# Reshaping a minibinder against a fungal BRCT domain-containing protein

The surface this binder covered combined a helix, neighbouring strands and a loop bearing a tryptophan, with arginines and lysines lying beside hydrophobic side chains. It belonged to a BRCT domain-containing protein from Agaricales, possibly represented here by a single domain.

Target sequence: MYLHFGGYKCTPEQIHALFKARGVELVEGWYTVLANRYLSKENLKARLRSYDYEGHHCFLIVTHKTTTDDSIPSRRGVSFEENDHARSIKAEMGLQDVEFVTTAVYV

Starting binder, 87 residues long: GFRRLRDRFRDPDDVEEYFEEELFSFLDAFEKGGKDLETFFKKLDKFIRAFQKLVDRMSRGEESWEENIKDFEELAEEMEEHFRRLQ

Structure prediction before any mutation:
């Protein structure tokens, strides 16, 4: 099956700065756990996810997720748009200079 | 219980999200007890490694979904008991 994620593509440096500015001390190796604890505590409907982009370690602040089965070509059927929910996360987290992307992972 | 969780989970990412949410309450209890997070994560490292292997197994479609959820339940129970003793 394919997992499709829509969200804001961030570098590790951007993630560290974003959460530090919000009083969250991120510990090396545990960025996603600590960041997601903050997002949950603040009732922000988003999740931080690690992902590789063209060989580079990145993070995605996920605002959209869906799954498709193997019978549906993942790349043709899913593209997320920056909706009101994503814009709310963008504003709350200060992501004005961050690209919104759609990506797919086979699982 | 885990029968309810099995009906909730559609993919390995849902399992990963549930596992993280279970950790949040332990983290909160550790911090309220005045204990530092670095020590918490050092004690957690064994469980995270086991959990990552389980998620990888699920993602590759190895074992039945029932077997994977059972192993997740056992790991979560072991972790819960471990951290309860530390509090």
């Amino acid at each position: 099956m394919y997992l499709h994620f829509g969200g804001y593509k961030c570098t590790p440096e951007q993630i560290h700065a974003l959460f530090k500015a919000r009083g969250v001390e991120l510990v090396e190796g545990w960025y996603t756990v600590l960041a997601n604890r903050y997002l949950s505590k603040e009732n922000l409907k988003a999740r931080l996810r690690s992902y590789d982009y063209e060989g580079h370690h990145c993070f995605l602040i996920v605002t959209h997720k869906t799954t498709t089965d193997d019978s549906i070509p993942s790349r043709r059927g899913v593209s997320f748009e920056e909706n009101d929910h994503a814009r709310s996360i963008k504003a709350e987290m200060g992501l004005q200079d961050v690209e919104f992307v759609t990506t797919a992972v086979y699982v | 219980g885990f029968r309810r969780l099995r009906d909730r989970f559609r993919d390995p990412d849902d399992v990963e999200e549930y596992f993280e949410e279970e950790l949040f309450s332990f983290l909160d209890a550790f911090e309220k007890g005045g204990k530092d997070l670095e020590t918490f994560f050092k004690k957690l490292d064994k469980f995270i490694r086991a959990f990552q292997k389980l998620v990888d197994r699920m993602s590759r479609g190895e074992e039945s979904w029932e077997e994977n959820i059972k192993d997740f339940e056992e790991l979560a129970e072991e972790m819960e008991e471990h951290f309860r003793r530390l509090q």

The structures and binding effects described here are computed predictions, not measurements. Each variant was made from the baseline, the best design up to that point, and its substitutions were kept only if it became the new baseline. Residues belong to the binder unless identified as the target's.

## 1. Glu16 and Ile48

The first variant put glycine in place of Glu16, which formed a salt bridge with target Arg49, and methionine in place of Ile48, which rested against target Trp30. Predicted binding was about as strong as the baseline's. Methionine preserved the tryptophan contact while glycine gave up the bridge, suggesting that this charge pair was dispensable.

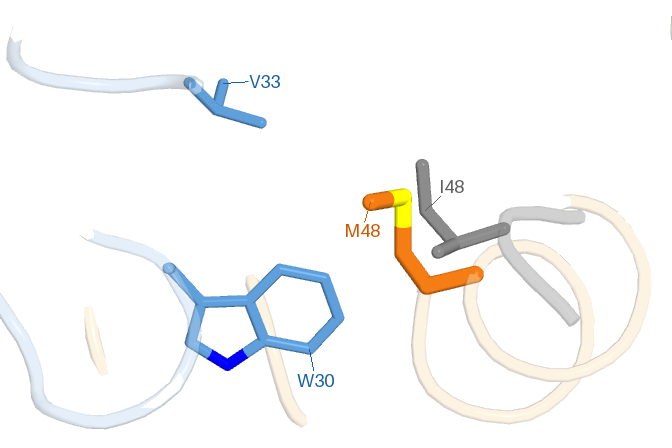
Methionine (orange) in place of Ile48 (gray), with target Trp30 and Val33 in blue. Dashes in these pictures mark polar contacts in a single prediction; some don't hold up in repeat predictions, and the text doesn't count them.

## 2. Asp28 and Phe41

Lysine went in place of Asp28, a charge partner of target Arg37, and leucine in place of Phe41, which lay against target Trp30 and Leu34. The variant was modelled as a severely compromised binder. It could not be placed reliably on the target. Repulsion between lysine and arginine, loss of the aromatic ring, or both may have been responsible.

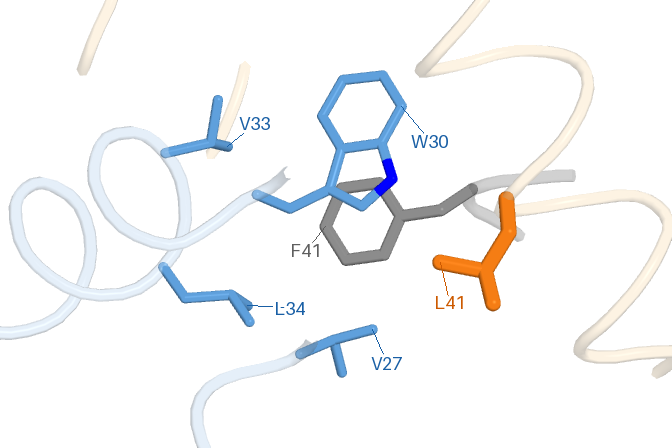
Leucine in place of Phe41, overlaid on the earlier pose beside target Val27, Trp30, Val33 and Leu34.

## 3. Arg10 and Glu20

This variant had tyrosine in place of Arg10, which grazed target Met1, and arginine in place of Glu20, which hydrogen-bonded to target Asn36 and paired with target Arg47. All told, it was predicted to bind far more weakly. No dependable arrangement emerged. Pointing a positive charge toward target Arg47 was the likelier culprit, though neither substitution was tested alone.

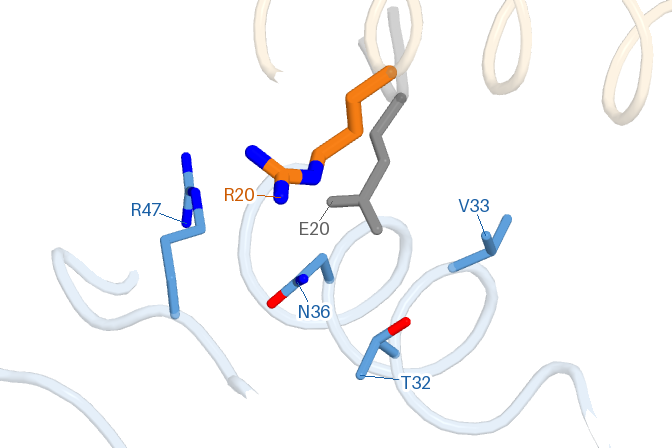
Arginine in place of Glu20, with target Thr32, Val33, Asn36 and Arg47.

## 4. Asp7 and Arg10

The loop before helix 1 received arginine in place of Asp7, which had no lasting target contact, and threonine in place of Arg10, at the fringe of target Met1. The model said the pair strengthened the interface, and this became the baseline. Arg7 found no steady partner and Thr10 only brushed the same methionine, so the contacts did not explain the gain.

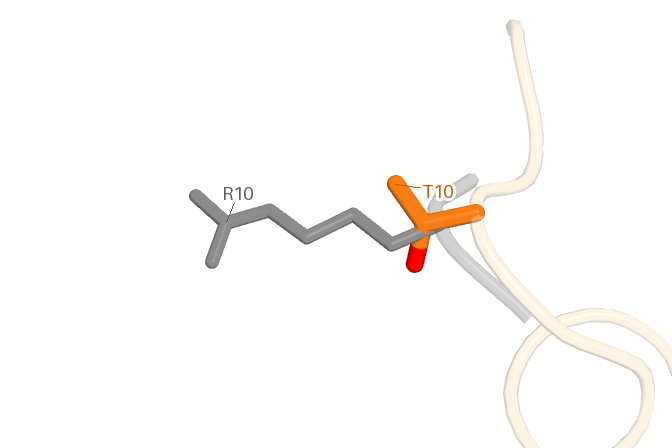
Threonine in place of Arg10, with no target residue close enough to draw.

## 5. Asp14 and Asp28

Helix 1 took serine in place of Asp14 and methionine in place of Asp28. The first aspartate had paired with target Lys65, the second with target Arg37 and Lys41. Expected binding was far weaker than the baseline's. The complex no longer had a well-defined geometry, plausibly because neutral side chains could not replace those salt bridges.

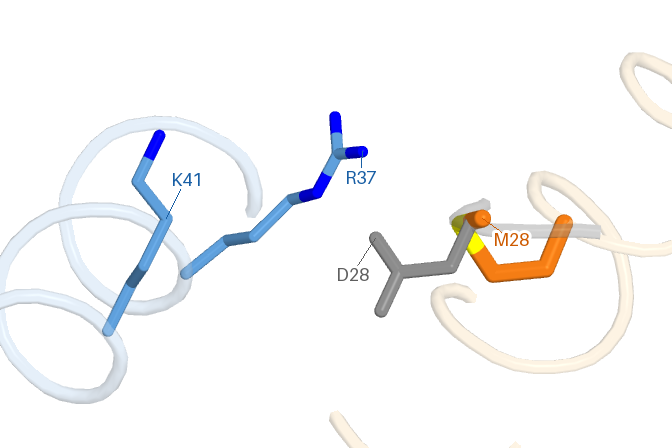
Methionine in place of Asp28, with target Arg37 and Lys41.

## 6. Ile48

Proline went in place of Ile48, where helix 2 met target Trp30. In this variant, the computed association was weaker than in the baseline. Proline still touched the tryptophan, but the binder shifted. Glu31 reached target Lys41 and Phe51 met target Val33, while Asp13 lost its bridge to target Arg47 and its packing against target Lys65. Proline lacks a backbone hydrogen-bond donor and may have distorted the helix.

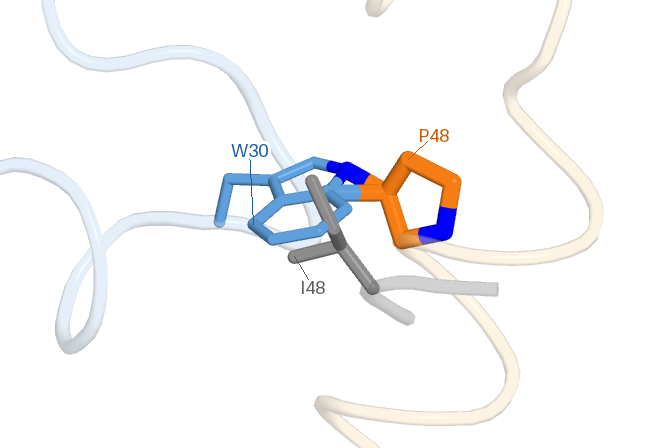
Proline in place of Ile48 near target Trp30, with the old binder overlaid on the new pose.

## 7. Glu31 and Glu38

Next came aspartate in place of Glu31, which bridged to target Arg37, and arginine in place of Glu38, which skimmed target Val27. In the prediction, the variant behaved as a poorer binder. Asp31 kept the bridge, and Arg38 made no persistent contact. A shorter acid or added positive charge near a basic surface might have hurt, but the contacts left the cause open.

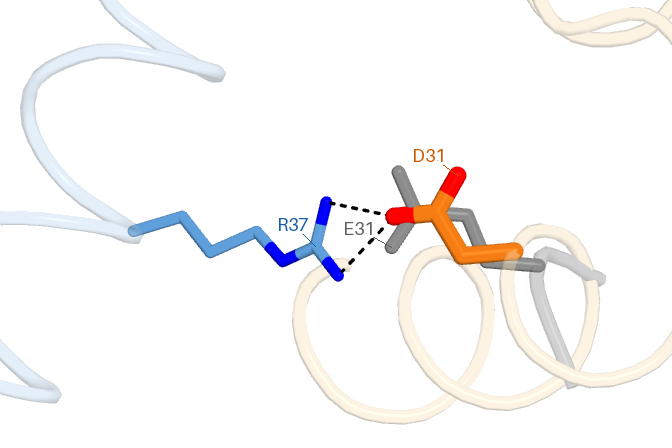
Aspartate in place of Glu31, with target Arg37.

## 8. Asp11 and Phe24

Serine went in place of Asp11, a loop residue touching target Met1 and Leu3 and pairing with target Lys65. Tyrosine went in place of Phe24, which covered Asn36, Arg37 and Ser40 on the target's helix. Overall, the variant was predicted to bind more weakly.

The binder sat differently, with Ser11 against target Gly29 and Tyr24 against target Leu3, Lys65 and Thr67, hydrogen-bonding to the lysine. Losing a charge anchor or accommodating tyrosine's hydroxyl could have disfavored the original placement.

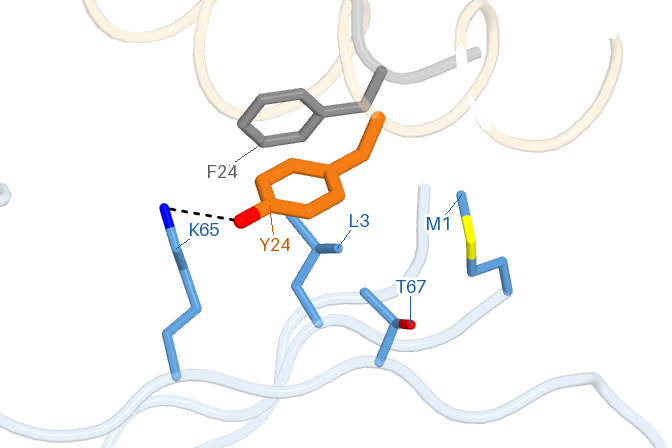
Tyrosine in place of Phe24 near target Met1, Leu3, Lys65 and Thr67, with the old binder overlaid on the new pose.

## 9. Leu44

The sole substitution was methionine in place of Leu44, a helix 2 residue without a steady target contact. According to the model, it greatly strengthened the interface, and the variant became the baseline.

Met44 reached target Trp30. Phe40 also settled against that ring, while Phe41 picked up target Val27 and Glu20 met target Val33. Methionine is longer and more flexible than leucine, and probably completed a hydrophobic cradle around the tryptophan.

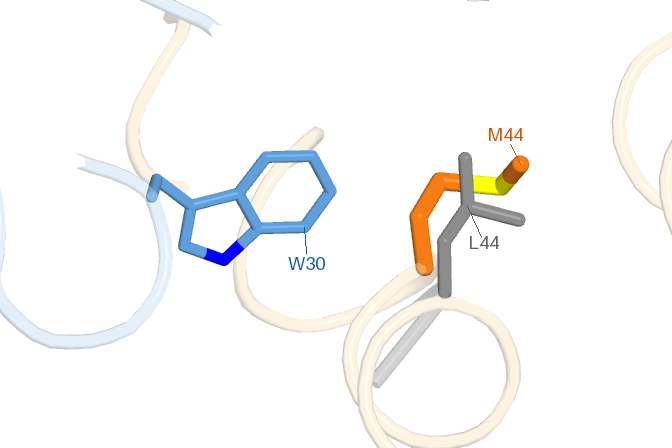
Methionine in place of Leu44, with target Trp30.

## 10. Leu23 and Ser59

This variant carried methionine in place of Leu23, which leaned on target Val33, and glutamate in place of Ser59, which lightly touched target Tyr106 and Val107. Binding was expected to be stronger than the baseline's, so both were carried forward. Met23 retained the valine contact, and Glu59 formed a salt bridge from helix 2 to target Arg49. That bridge offered a plausible explanation, although methionine may have contributed.

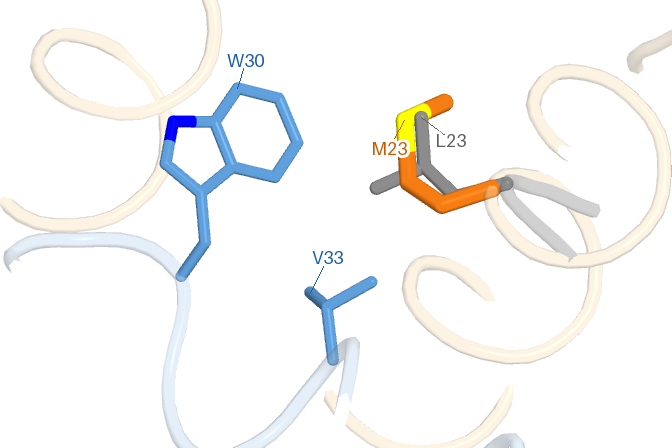
Methionine in place of Leu23, with target Trp30 and Val33.

## 11. Glu17

Phenylalanine went in place of Glu17, which lay along target Arg47. Here the predicted hold on the target was far weaker than the baseline's. No trustworthy placement was found. Even without a salt bridge, glutamate probably suited these positive surroundings better than a bulky, uncharged ring.

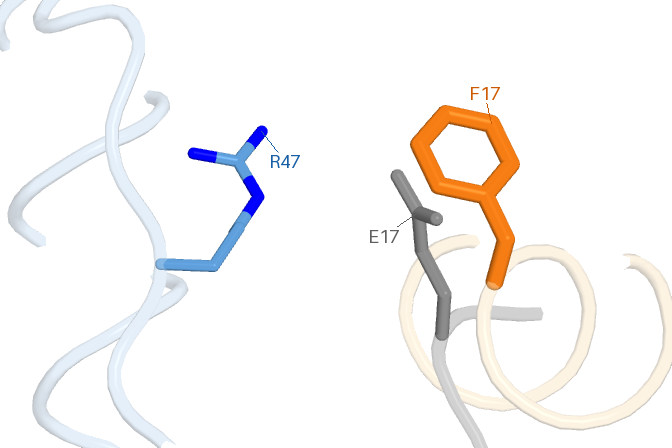
Phenylalanine in place of Glu17, with target Arg47.

## 12. Phe24 and Ala76

Tryptophan went in place of Phe24, by then touching target Val33, Asn36, Arg37 and Ser40, and leucine in place of Ala76, which had no stable target contact from helix 3. The variant was modelled as roughly equivalent to the baseline. Trp24 hydrogen-bonded to the backbone of target Val33. Among other rearrangements, Glu16 gained a bridge to target Arg49 while Asp13 lost one to target Arg47, so gains and losses may have cancelled.

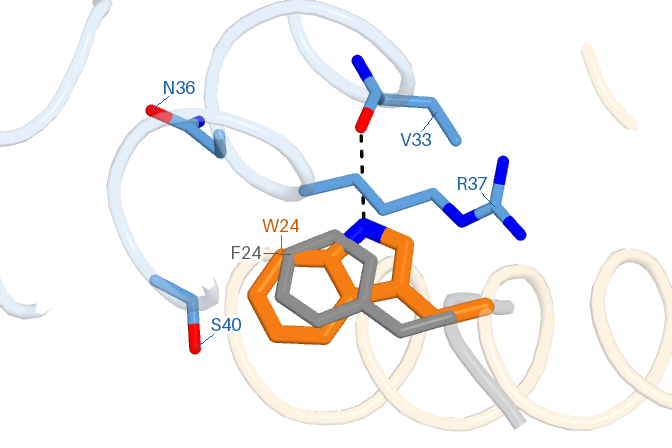
Tryptophan in place of Phe24, with target Val33, Asn36, Arg37 and Ser40.

## 13. Phe51

Helix 2 received leucine in place of Phe51, which made no sustained target contact. All told, computed binding was far weaker. Leu51 made none either, but Glu20 and Met23 lost their packing against target Val33, and Met23 met target Trp30 instead. The larger ring may have supported the interface from within the binder.

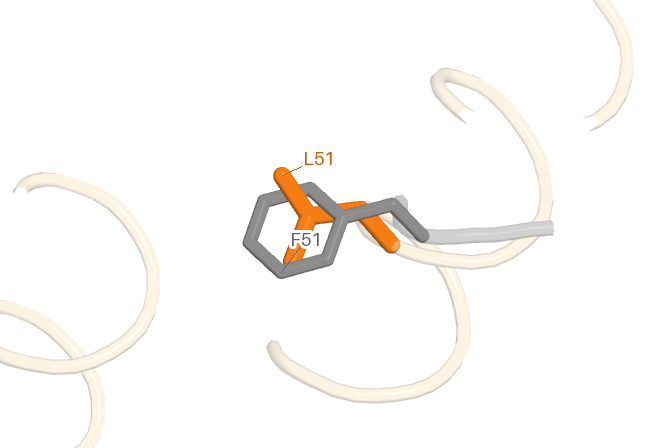
Leucine in place of Phe51, with no target residue near enough to show.

## 14. Asp11 and Glu59

Tyrosine went in place of Asp11, which touched target Leu3 and bridged to target Lys65, and valine in place of Glu59, the partner of target Arg49. The model indicated a greatly weakened interface. The binder's position became uncertain, perhaps because neither replacement could pair with the positive charges on the target's strands.

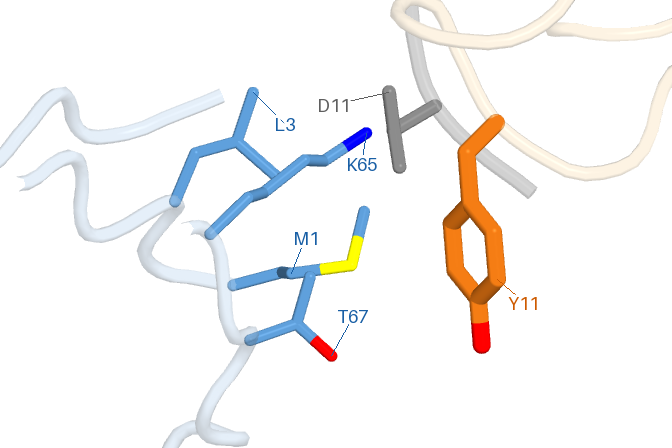
Tyrosine in place of Asp11, overlaid on the earlier pose beside target Met1, Leu3, Lys65 and Thr67.

## 15. Lys42

Glutamate went in place of Lys42, a helix 2 residue with no regular target partner. Expected binding was on par with the baseline's. Glu42 also stayed unengaged, though Glu20 lost its contact with target Val33. Extra negative charge apparently offered little without a partner.

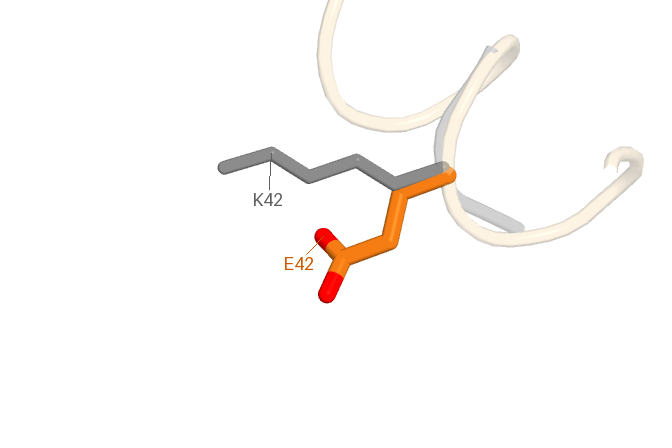
Glutamate in place of Lys42, with no target residue within drawing range.

## 16. Phe24

Tryptophan in place of Phe24, the ring covering the target's helix, was now tried alone. Predicted binding was about as strong as in the baseline. Trp24 kept the old contacts and again hydrogen-bonded to the backbone of target Val33, while Met23 gained contact with target Trp30. The site seemed to accept the larger ring without rewarding it.

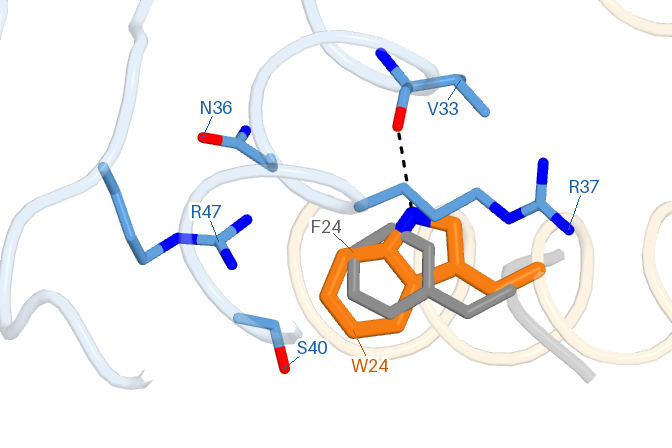
Tryptophan in place of Phe24, with target Val33, Asn36, Arg37, Ser40 and Arg47.

## What this target wants from a binder

The best design was variant 10: GFRRLRRRFTDPDDVEEYFEEEMFSFLDAFEKGGKDLETFFKKMDKFIRAFQKLVDRMERGEESWEENIKDFEELAEEMEEHFRRLQ

It carried arginine in place of Asp7, threonine in place of Arg10, methionine in place of both Leu23 and Leu44, and glutamate in place of Ser59. Its interface was confidently modelled, and its predicted binding was far better than the starting design's.

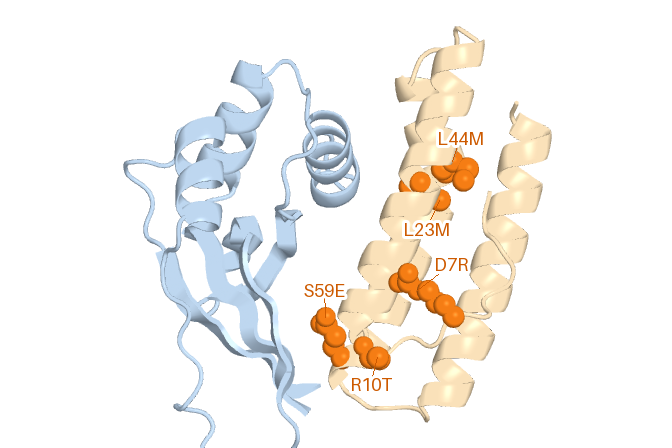
The final complex, with the target pale blue, the binder pale orange and side chains that differ from the start as orange spheres.

The predictions favor acids facing the target's basic residues. Asp11, Asp13, Glu17, Glu20 and Glu59 met target Arg47, Arg49 and Lys65 on the strands, while Asp28 and Glu31 met the target's helix around Arg37. Much of this evidence came from paired substitutions, so individual contributions remain uncertain.

They also favor hydrophobic side chains around target Trp30, supplied by Phe40, Phe41, Ile48 and especially Met44, the only substitution shown to help on its own. Against the target's helix, they favor a hydrophobic residue at position 23 and phenylalanine or tryptophan at 24.

The changes they discourage are proline at 48, trimming Phe51 to leucine, and neutralizing or reversing the acids that remained at the final interface.